Editing a minibinder against a DUF6922 domain-containing protein

The target is a DUF6922 domain-containing protein from Spirosomataceae, possibly a single domain of it.

Target sequence: MSSVRNKRPNISKKAFWDVDFEKIDFEKKSIFVIDKVFNYGSFDEQIEVIKFYGVERIKHDLVQISYFRKPVFAFVTSFFNLDKSSFKAYQRRQKSELWNY

Starting binder sequence: NIDIENFSKEMQELIKELAKQMLEDYKEEYPGISKEELRKKLYEILSEEKERFFKAAPKLFLKFKDEEDAEDFAEFLIEQMEEAIEEYIEEKQ

Predicted structure:
Amino acid sequence: MSSVRNKRPNISKKAFWDVDFEKIDFEKKSIFVIDKVFNYGSFDEQIEVIKFYGVERIKHDLVQISYFRKPVFAFVTSFFNLDKSSFKAYQRRQKSELWNY
Amino acid sequence: NIDIENFSKEMQELIKELAKQMLEDYKEEYPGISKEELRKKLYEILSEEKERFFKAAPKLFLKFKDEEDAEDFAEFLIEQMEEAIEEYIEEKQ
């Protein structure tokens, strides 16, 4: 029961304050969309994005995102069972902590 | 395997139950409740229910390696509960 051929996930423009929401290429810009929705979207919208892209694409894109708020990071690593060390966001945080102390 | 539908369903039910419990406890205060006070009360509820929540976490397919990760996720849950409460307050008016 999945509708795999919708052109966009069922989400609002709320997380996309800095771009023209109607012009987003949701098929090609998955990393950008996932970044905005997971960091700034609602839980329901995060679920819609997972349904739209599929679990494997989500997992592949998540590790490439450069920043997550700590609550969101805990959610995605636990839910998708992903190693924290594979995340660009985690690697950046580790370097920052070493540098700042 | 990830069960997105079951996760979404169980998570929504947990949020709804905790939000309802908060609203029953603080009925007279929710008109005009500040976000700071709301977060404080939600944190208190989550702390008092922590043991129950972590007993239920395997049903949500969540596993935490250490306490810091669990605490970070508790904050994620608080954010979702805040949104549910704010929605309820807006609908009531």

All structures, and all verdicts on whether an edit helped, hurt or left binding alone, were computed rather than measured.

1. The first candidate put arginine in place of the binder's Gln12, glutamate in place of Ser47 and aspartate in place of Glu79. Gln12 had hydrogen-bonded to the target's Asp44, Glu79 had formed a salt bridge with target Arg69, and Ser47 had no stable contact. The candidate badly underperformed the starting design in silico. It could not be placed reliably on the target, so no contacts explained the loss.

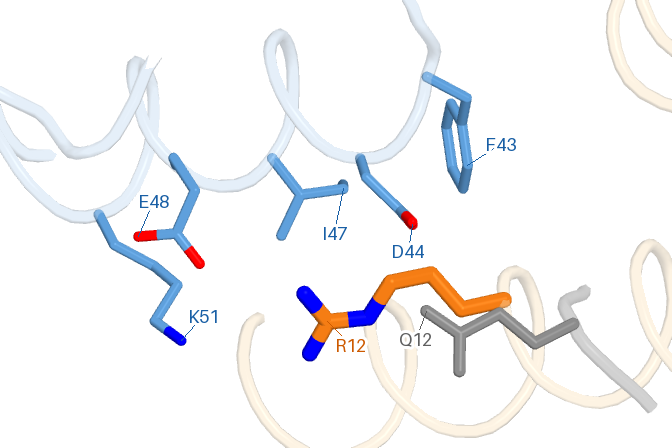
Arginine in place of Gln12 near target Phe43, Asp44 and Ile47, with the old side chain gray, the new one orange and target residues blue. Dashes in these pictures mark polar contacts in a single prediction; the text goes by what most predictions agree on, which may be fewer bonds.

2. The binder's first helix received serine in place of Ile2, methionine in place of Ile4, glutamine in place of Phe7 and histidine in place of Met11. The old residues had covered a hydrophobic target patch that included Phe43, Ile47, Phe75 and Phe79. Binding was predicted to weaken sharply, and no dependable complex emerged. Three polar replacements probably left too little nonpolar surface to cover that patch.

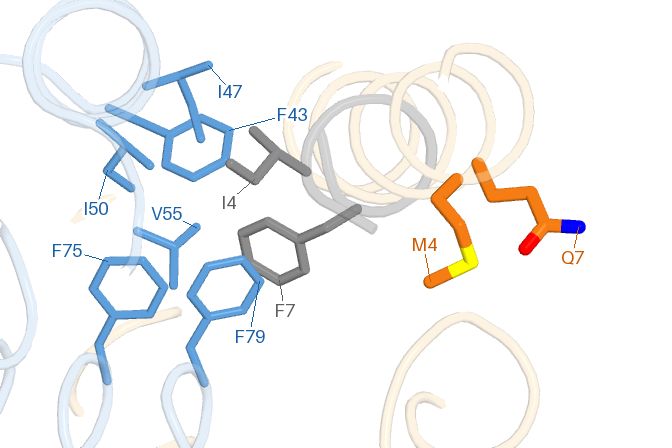
Methionine in place of Ile4 and glutamine in place of Phe7, laid onto the earlier pose near target Phe43, Ile47 and Phe79.

3. Next came aspartate in place of Glu5, methionine in place of Glu68, and tyrosine in place of both Glu75 and Phe76. On the target, Glu5 had paired with Lys51, Glu68 had grazed Lys70, Glu75 had touched Pro71, and Phe76 had rested against Phe43, Pro71 and Phe75. This candidate underperformed severely in silico. Its placement was too uncertain to single out a cause.

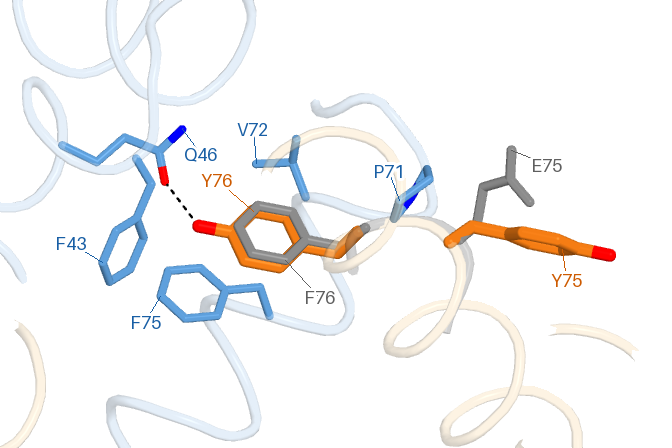
Tyrosine in place of Phe76 and Glu75, near target Phe43, Pro71 and Phe75.

4. This candidate had phenylalanine in place of Ile2, alanine in place of Ile4 and methionine in place of Phe7. Ile2 had touched the target's Phe79 and Phe80, Ile4 its Ile47, Ile50 and Val55, and Phe7 its Ile47 and three phenylalanines. A large weakening of binding was predicted, with no trustworthy pose. All three replacements were nonpolar, which suggested that size and shape mattered too.

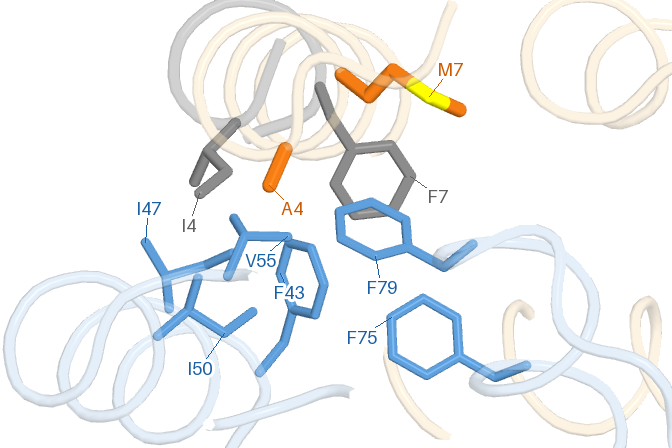
Alanine in place of Ile4 and methionine in place of Phe7, near target Ile47, Val55 and Phe79.

5. The edits were arginine in place of Gln12, histidine in place of Lys16, lysine in place of Arg52 and methionine in place of Gln80. Gln12 had hydrogen-bonded to target Asp44, while Gln80 had touched target Phe43 and hydrogen-bonded to its backbone; the other two had no lasting contact. The candidate outperformed the start in silico and became the running best, carrying all four edits forward. Arg12 formed a salt bridge with Asp44, and Met80 lay against Phe43 without the hydrogen bond. The charge pair and nonpolar packing were plausible contributors, though neither was tested alone. Arg12 had also been in candidate 1, so it could not guarantee a gain.

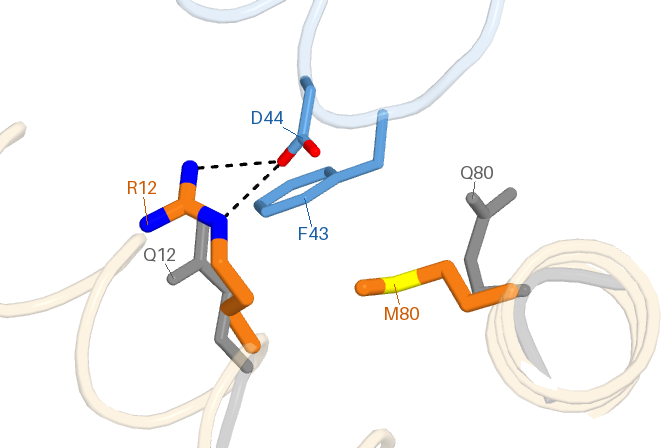
Methionine in place of Gln80 and arginine in place of Gln12, beside target Phe43 and Asp44.

6. This candidate carried valine in place of Ile4, isoleucine in place of Phe76, aspartate in place of Glu79 and histidine in place of Glu83. Ile4 and Phe76 had lain on the target's hydrophobic patch, Glu79 had paired with its Arg69, and Glu83 had touched its Ser42. Predicted binding was essentially unchanged, and the running best stayed. Val4 and Ile76 kept part of the packing, while Asp79 and His83 made no steady contact. The remaining nonpolar cover apparently sufficed.

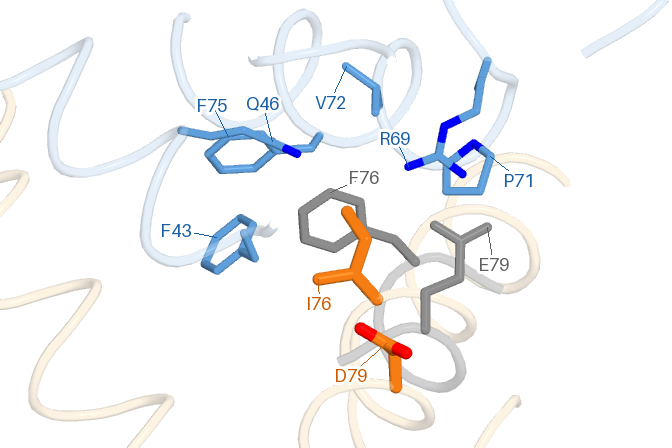
Isoleucine in place of Phe76 and aspartate in place of Glu79, near target Phe43, Arg69 and Pro71.

7. Three charged binder residues changed, with isoleucine in place of Glu5, lysine in place of Arg12 and glutamine in place of Glu79. They had formed salt bridges with the target's Lys51, Asp44 and Arg69, respectively. The candidate matched the running best in silico and was not kept. Ile5 leaned on Ile50 and Lys51, Lys12 still paired with Asp44, and Gln79 hydrogen-bonded to Arg69. Packing and a hydrogen bond may have compensated for the two lost bridges.

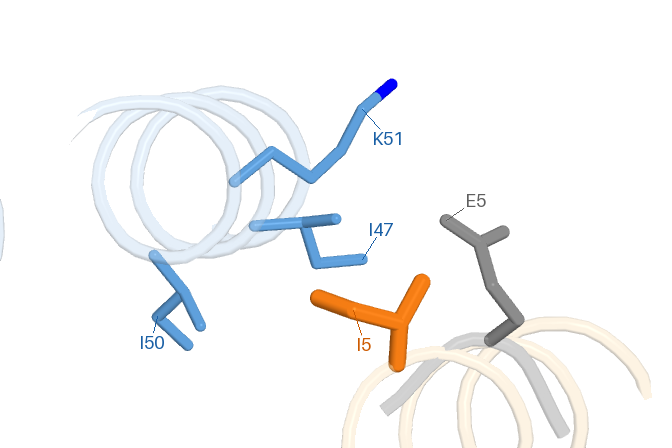
Isoleucine in place of Glu5, near target Ile47, Ile50 and Lys51.

8. Here the binder had alanine in place of Ser8, proline in place of Leu62 and glutamine in place of Met80. Ser8 had touched the target's Phe43 and Ile47, Leu62 its Ser78 and Phe79, and Met80 its Phe43. Binding was predicted to hold about level, so the running best remained. Ala8 met Ile47 and Phe79, Pro62 lost contact, and Gln80 still reached Phe43. Neither Leu62 nor Met80 seemed indispensable.

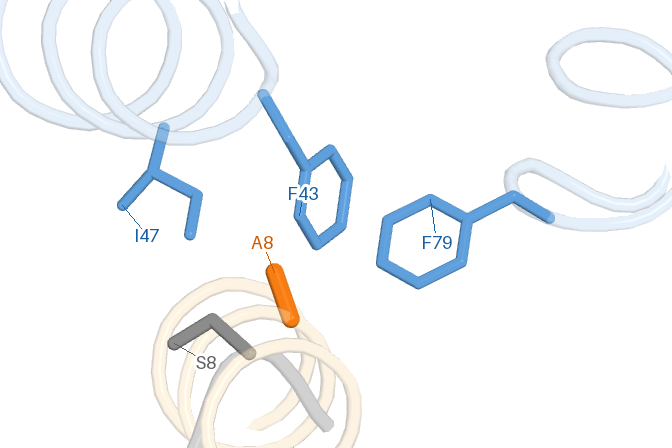
Alanine in place of Ser8, near target Phe43, Ile47 and Phe79.

9. The candidate combined leucine in place of Glu5, aspartate in place of Glu79, and tyrosine in place of both Leu62 and Met80. The glutamates had paired with the target's Lys51 and Arg69, Leu62 had met its Ser78 and Phe79, and Met80 its Phe43. In silico, it underperformed by a wide margin. Leu5, Asp79 and Tyr80 kept their partners, though Leu5 could form no salt bridge, and Tyr62 only brushed Ser78. The binder's Met11 left target Phe43, and its Glu87 approached the like-charged target Asp44. The bulky tyrosines may have shifted the fit.

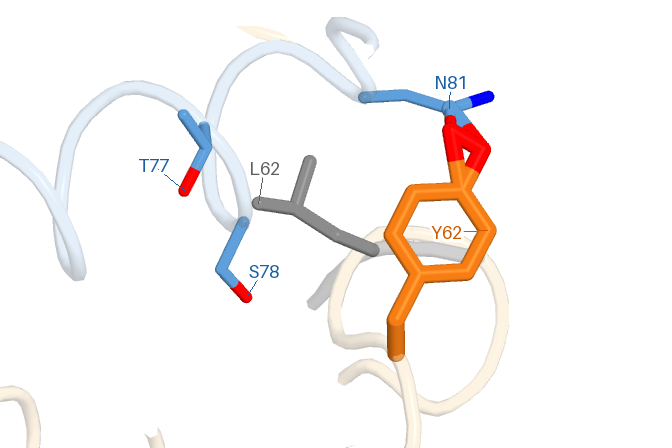
Tyrosine in place of Leu62 near target Thr77, Ser78 and Asn81, with the old binder laid onto the new pose.

10. The edits were glutamate in place of Ile4, proline in place of Leu62, tyrosine in place of Phe76 and asparagine in place of Glu83. Ile4 and Phe76 had covered hydrophobic target residues, Leu62 had touched target Ser78 and Phe79, and Glu83 target Ser42. They were predicted to weaken binding. Tyr76 gained a hydrogen bond to target Gln46, but Glu4 and Asn83 only skimmed the surface and Pro62 made no stable contact. A charge facing the nonpolar patch was a likely cost, especially as candidate 8 had tolerated Pro62.

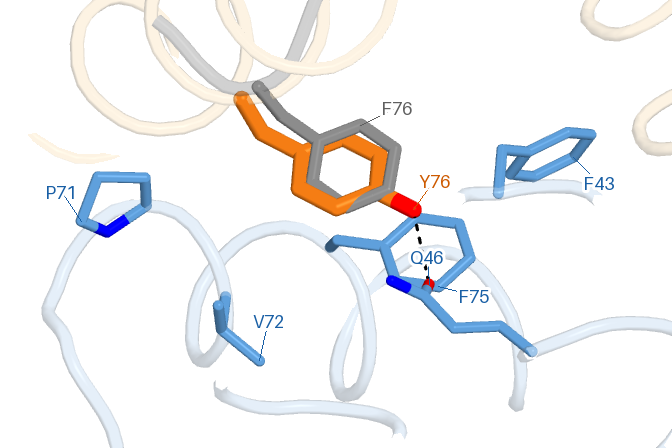
Tyrosine in place of Phe76, near target Phe43, Gln46 and Pro71.

11. This candidate put glutamine in place of Glu5, phenylalanine in place of Ser8 and serine in place of Phe64. Those residues had contacted the target's Lys51, its Phe43 and Ile47, and its Ser78, respectively. It underperformed the running best in silico. Gln5 touched Lys51 without a salt bridge, and Ser64 lost contact. Phe8 spread across the hydrophobic patch, while the binder's Phe7 lost target Phe43 and Phe75, so the new ring may merely have displaced existing packing.

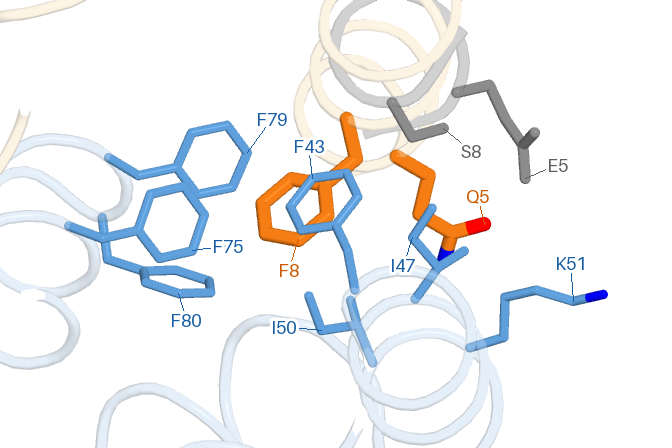
Phenylalanine in place of Ser8 and glutamine in place of Glu5, near target Phe43, Ile47, Lys51 and Phe79.

12. The binder received lysine in place of Ile4, tryptophan in place of Asp69 and glutamine in place of Asp72. Ile4 had sat among the target's Ile47, Ile50, Val55 and Phe79, Asp69 had paired with its Lys84, and Asp72 had touched its Lys70. Predicted binding weakened greatly, and no credible arrangement was found. Adding a charge at the hydrophobic patch and removing two acids near target lysines could both have contributed.

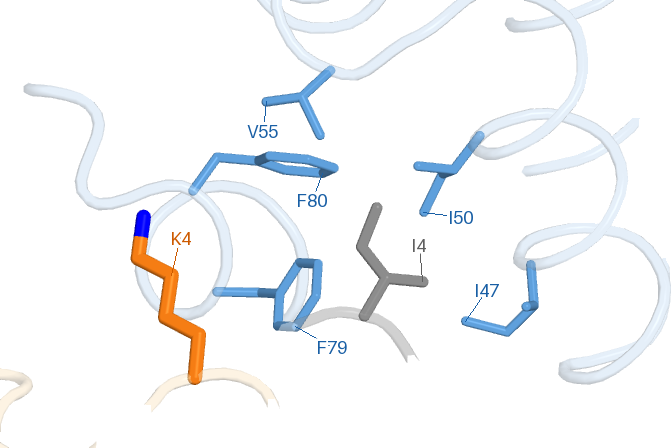
Lysine in place of Ile4, laid onto the earlier pose near target Ile47, Val55 and Phe79.

13. The edits were phenylalanine in place of Ile4, tryptophan in place of Phe7, asparagine in place of Asp72 and tyrosine in place of Phe76. Asp72 had touched target Lys70, and the others the hydrophobic patch. The candidate performed on a par with the running best in silico and was set aside. Asn72 stayed on Lys70, the rings preserved most of the packing, and Tyr76 hydrogen-bonded to target Gln46. This suggested that Tyr76 alone had not caused the losses in candidates 3 and 10.

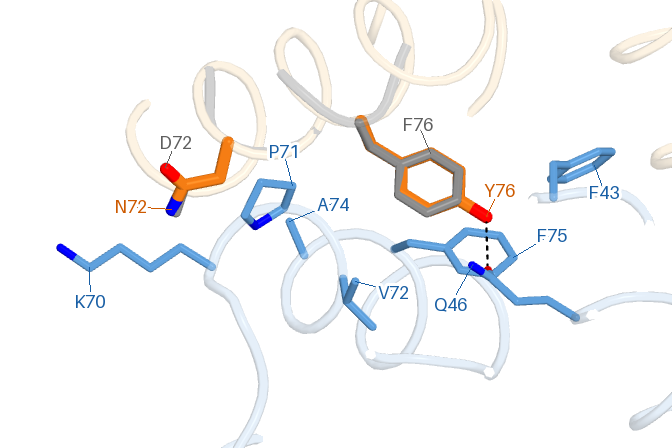
Tyrosine in place of Phe76 and asparagine in place of Asp72, near target Gln46, Lys70 and Pro71.

14. This candidate had threonine in place of Ile2, valine in place of Ile4 and histidine in place of Glu83. Ile2 had touched the target's Phe79 and Phe80, Ile4 its Ile47, Ile50, Val55 and Phe79, and Glu83 its Ser42. The edits were predicted to strengthen binding, and all three entered the new running best. Thr2 made no lasting contact, Val4 met Val55, Phe79 and Phe80, and His83 lay against Gly41 and Ser42. The binder's Met11 gained target Phe75 as its Phe7 lost both that ring and Phe43, suggesting that the first helix had resettled. Val4 and His83 had brought no net gain in candidate 6, so context evidently mattered.

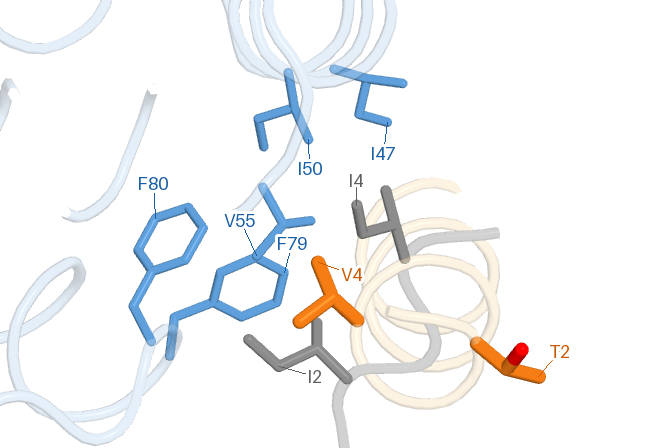
Valine in place of Ile4 and threonine in place of Ile2, near target Val55, Phe79 and Phe80.

15. The binder's fourth helix took glutamine in place of both Glu68 and Phe76, and methionine in place of Asp72. Both acids had contacted the target's Lys70, Glu68 through a salt bridge, and Phe76 had touched its Phe43, Gln46, Pro71, Val72 and Phe75. The candidate underperformed heavily in silico and had no reliable pose. It probably suffered from losing charge complementarity and a broad nonpolar contact together.

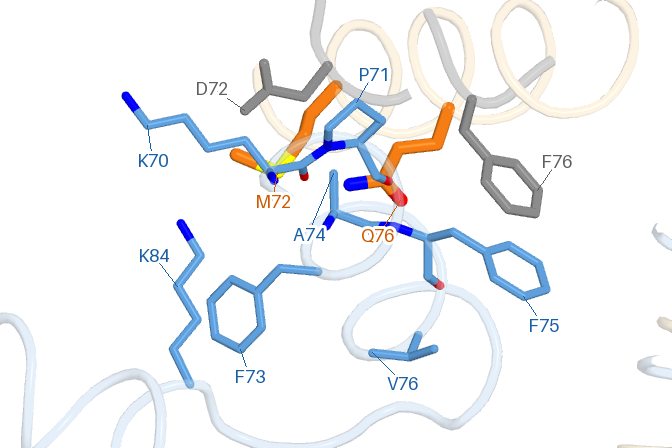
Glutamine in place of Phe76 and methionine in place of Asp72, laid onto the earlier pose near target Lys70, Pro71 and Phe75.

16. The edits were arginine in place of Glu17, glutamate in place of Leu38 and valine in place of Phe76. Only Phe76 had steadily touched the target, between its Phe43 and Pro71. Binding was predicted to weaken drastically, with no convincing complex. Valine may have been too small where isoleucine had earlier sufficed, but the other edits could also have disturbed the binder's fold.

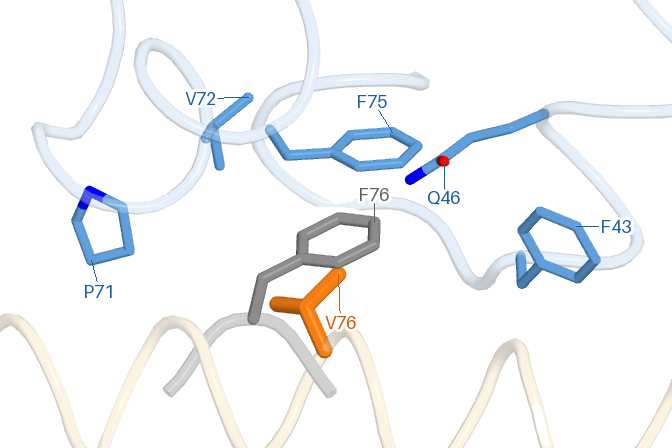
Valine in place of Phe76, near target Phe43, Pro71 and Phe75.

17. This candidate put leucine in place of both Phe7 and Ala70, and aspartate in place of Glu79. By now Phe7 touched only the target's Phe79, Glu79 paired with its Arg69, and Ala70 had no stable contact. It outperformed the running best in silico and replaced it, with all three edits retained. Leu7 and Asp79 kept the same partners, and Leu70 made no steady contact, so the contacts did not explain the gain.

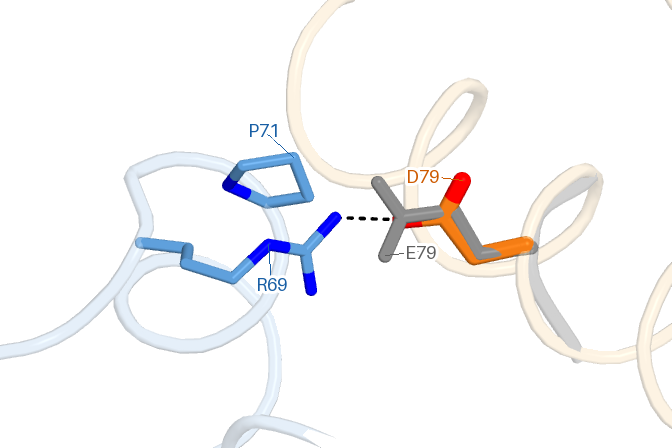
Aspartate in place of Glu79, near target Arg69 and Pro71.

18. The edits were asparagine in place of Leu7, leucine in place of Ile15 and phenylalanine in place of Glu75. The old residues had touched the target's Phe79, Phe43 and Pro71, respectively. Weaker binding was predicted, and the running best stayed. Each replacement kept its partner, but the binder's Met11 lost target Phe79, and its Leu62 and Lys63 took over from Leu60 at target Ser78. A polar amide against an aromatic ring was one plausible cost.

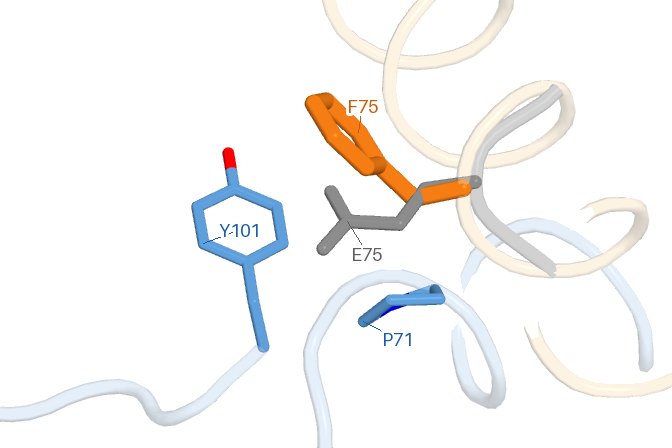
Phenylalanine in place of Glu75, near target Pro71 and Tyr101.

Candidate 17 was the best overall and far outperformed the start in silico, combining its own edits with those of candidates 5 and 14.

Final binder sequence: NTDVENLSKEMRELIHELAKQMLEDYKEEYPGISKEELRKKLYEILSEEKEKFFKAAPKLFLKFKDEEDLEDFAEFLIDMMEHAIEEYIEEKQ

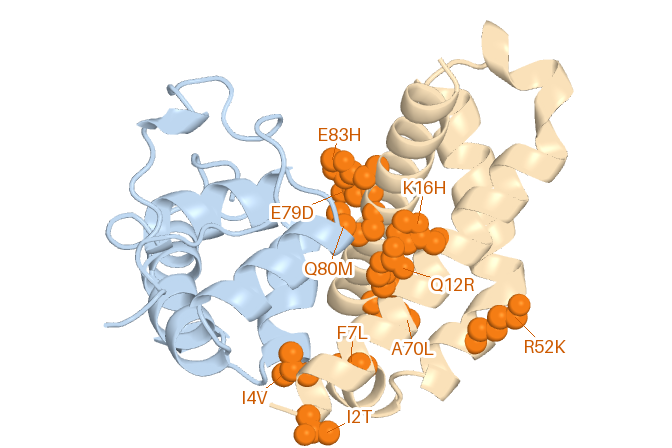
The final complex, with the target pale blue, the binder pale orange and side chains that differ from the start as orange spheres.

The predictions favored nonpolar cover for the target's Phe43, Val55, Phe75 and Phe79. In the final binder this came from Val4, Leu7, Met11 and Ile15 on the first helix, Leu60 on the third, and Phe73, Phe76 and Met80 on the fourth. Positions 4 and 7 accepted branched or aromatic hydrophobic side chains, and position 76 did best with phenylalanine, although isoleucine and tyrosine were sometimes tolerated.

Around that patch, the models favored complementary charges: a basic residue at binder position 12 for target Asp44, supported by a hydrogen bond from His16, and acids at 68, 69 and 79 for the target's Lys70, Lys84 and Arg69. Position 79 also tolerated glutamine.

The predictions argued against a charge or alanine at binder position 4, a polar residue or methionine at 7, glutamine or valine at 76, a bulky ring at 8, and removing several acids near the target's lysines at once. Because every candidate combined edits, these preferences remained inferences rather than isolated effects.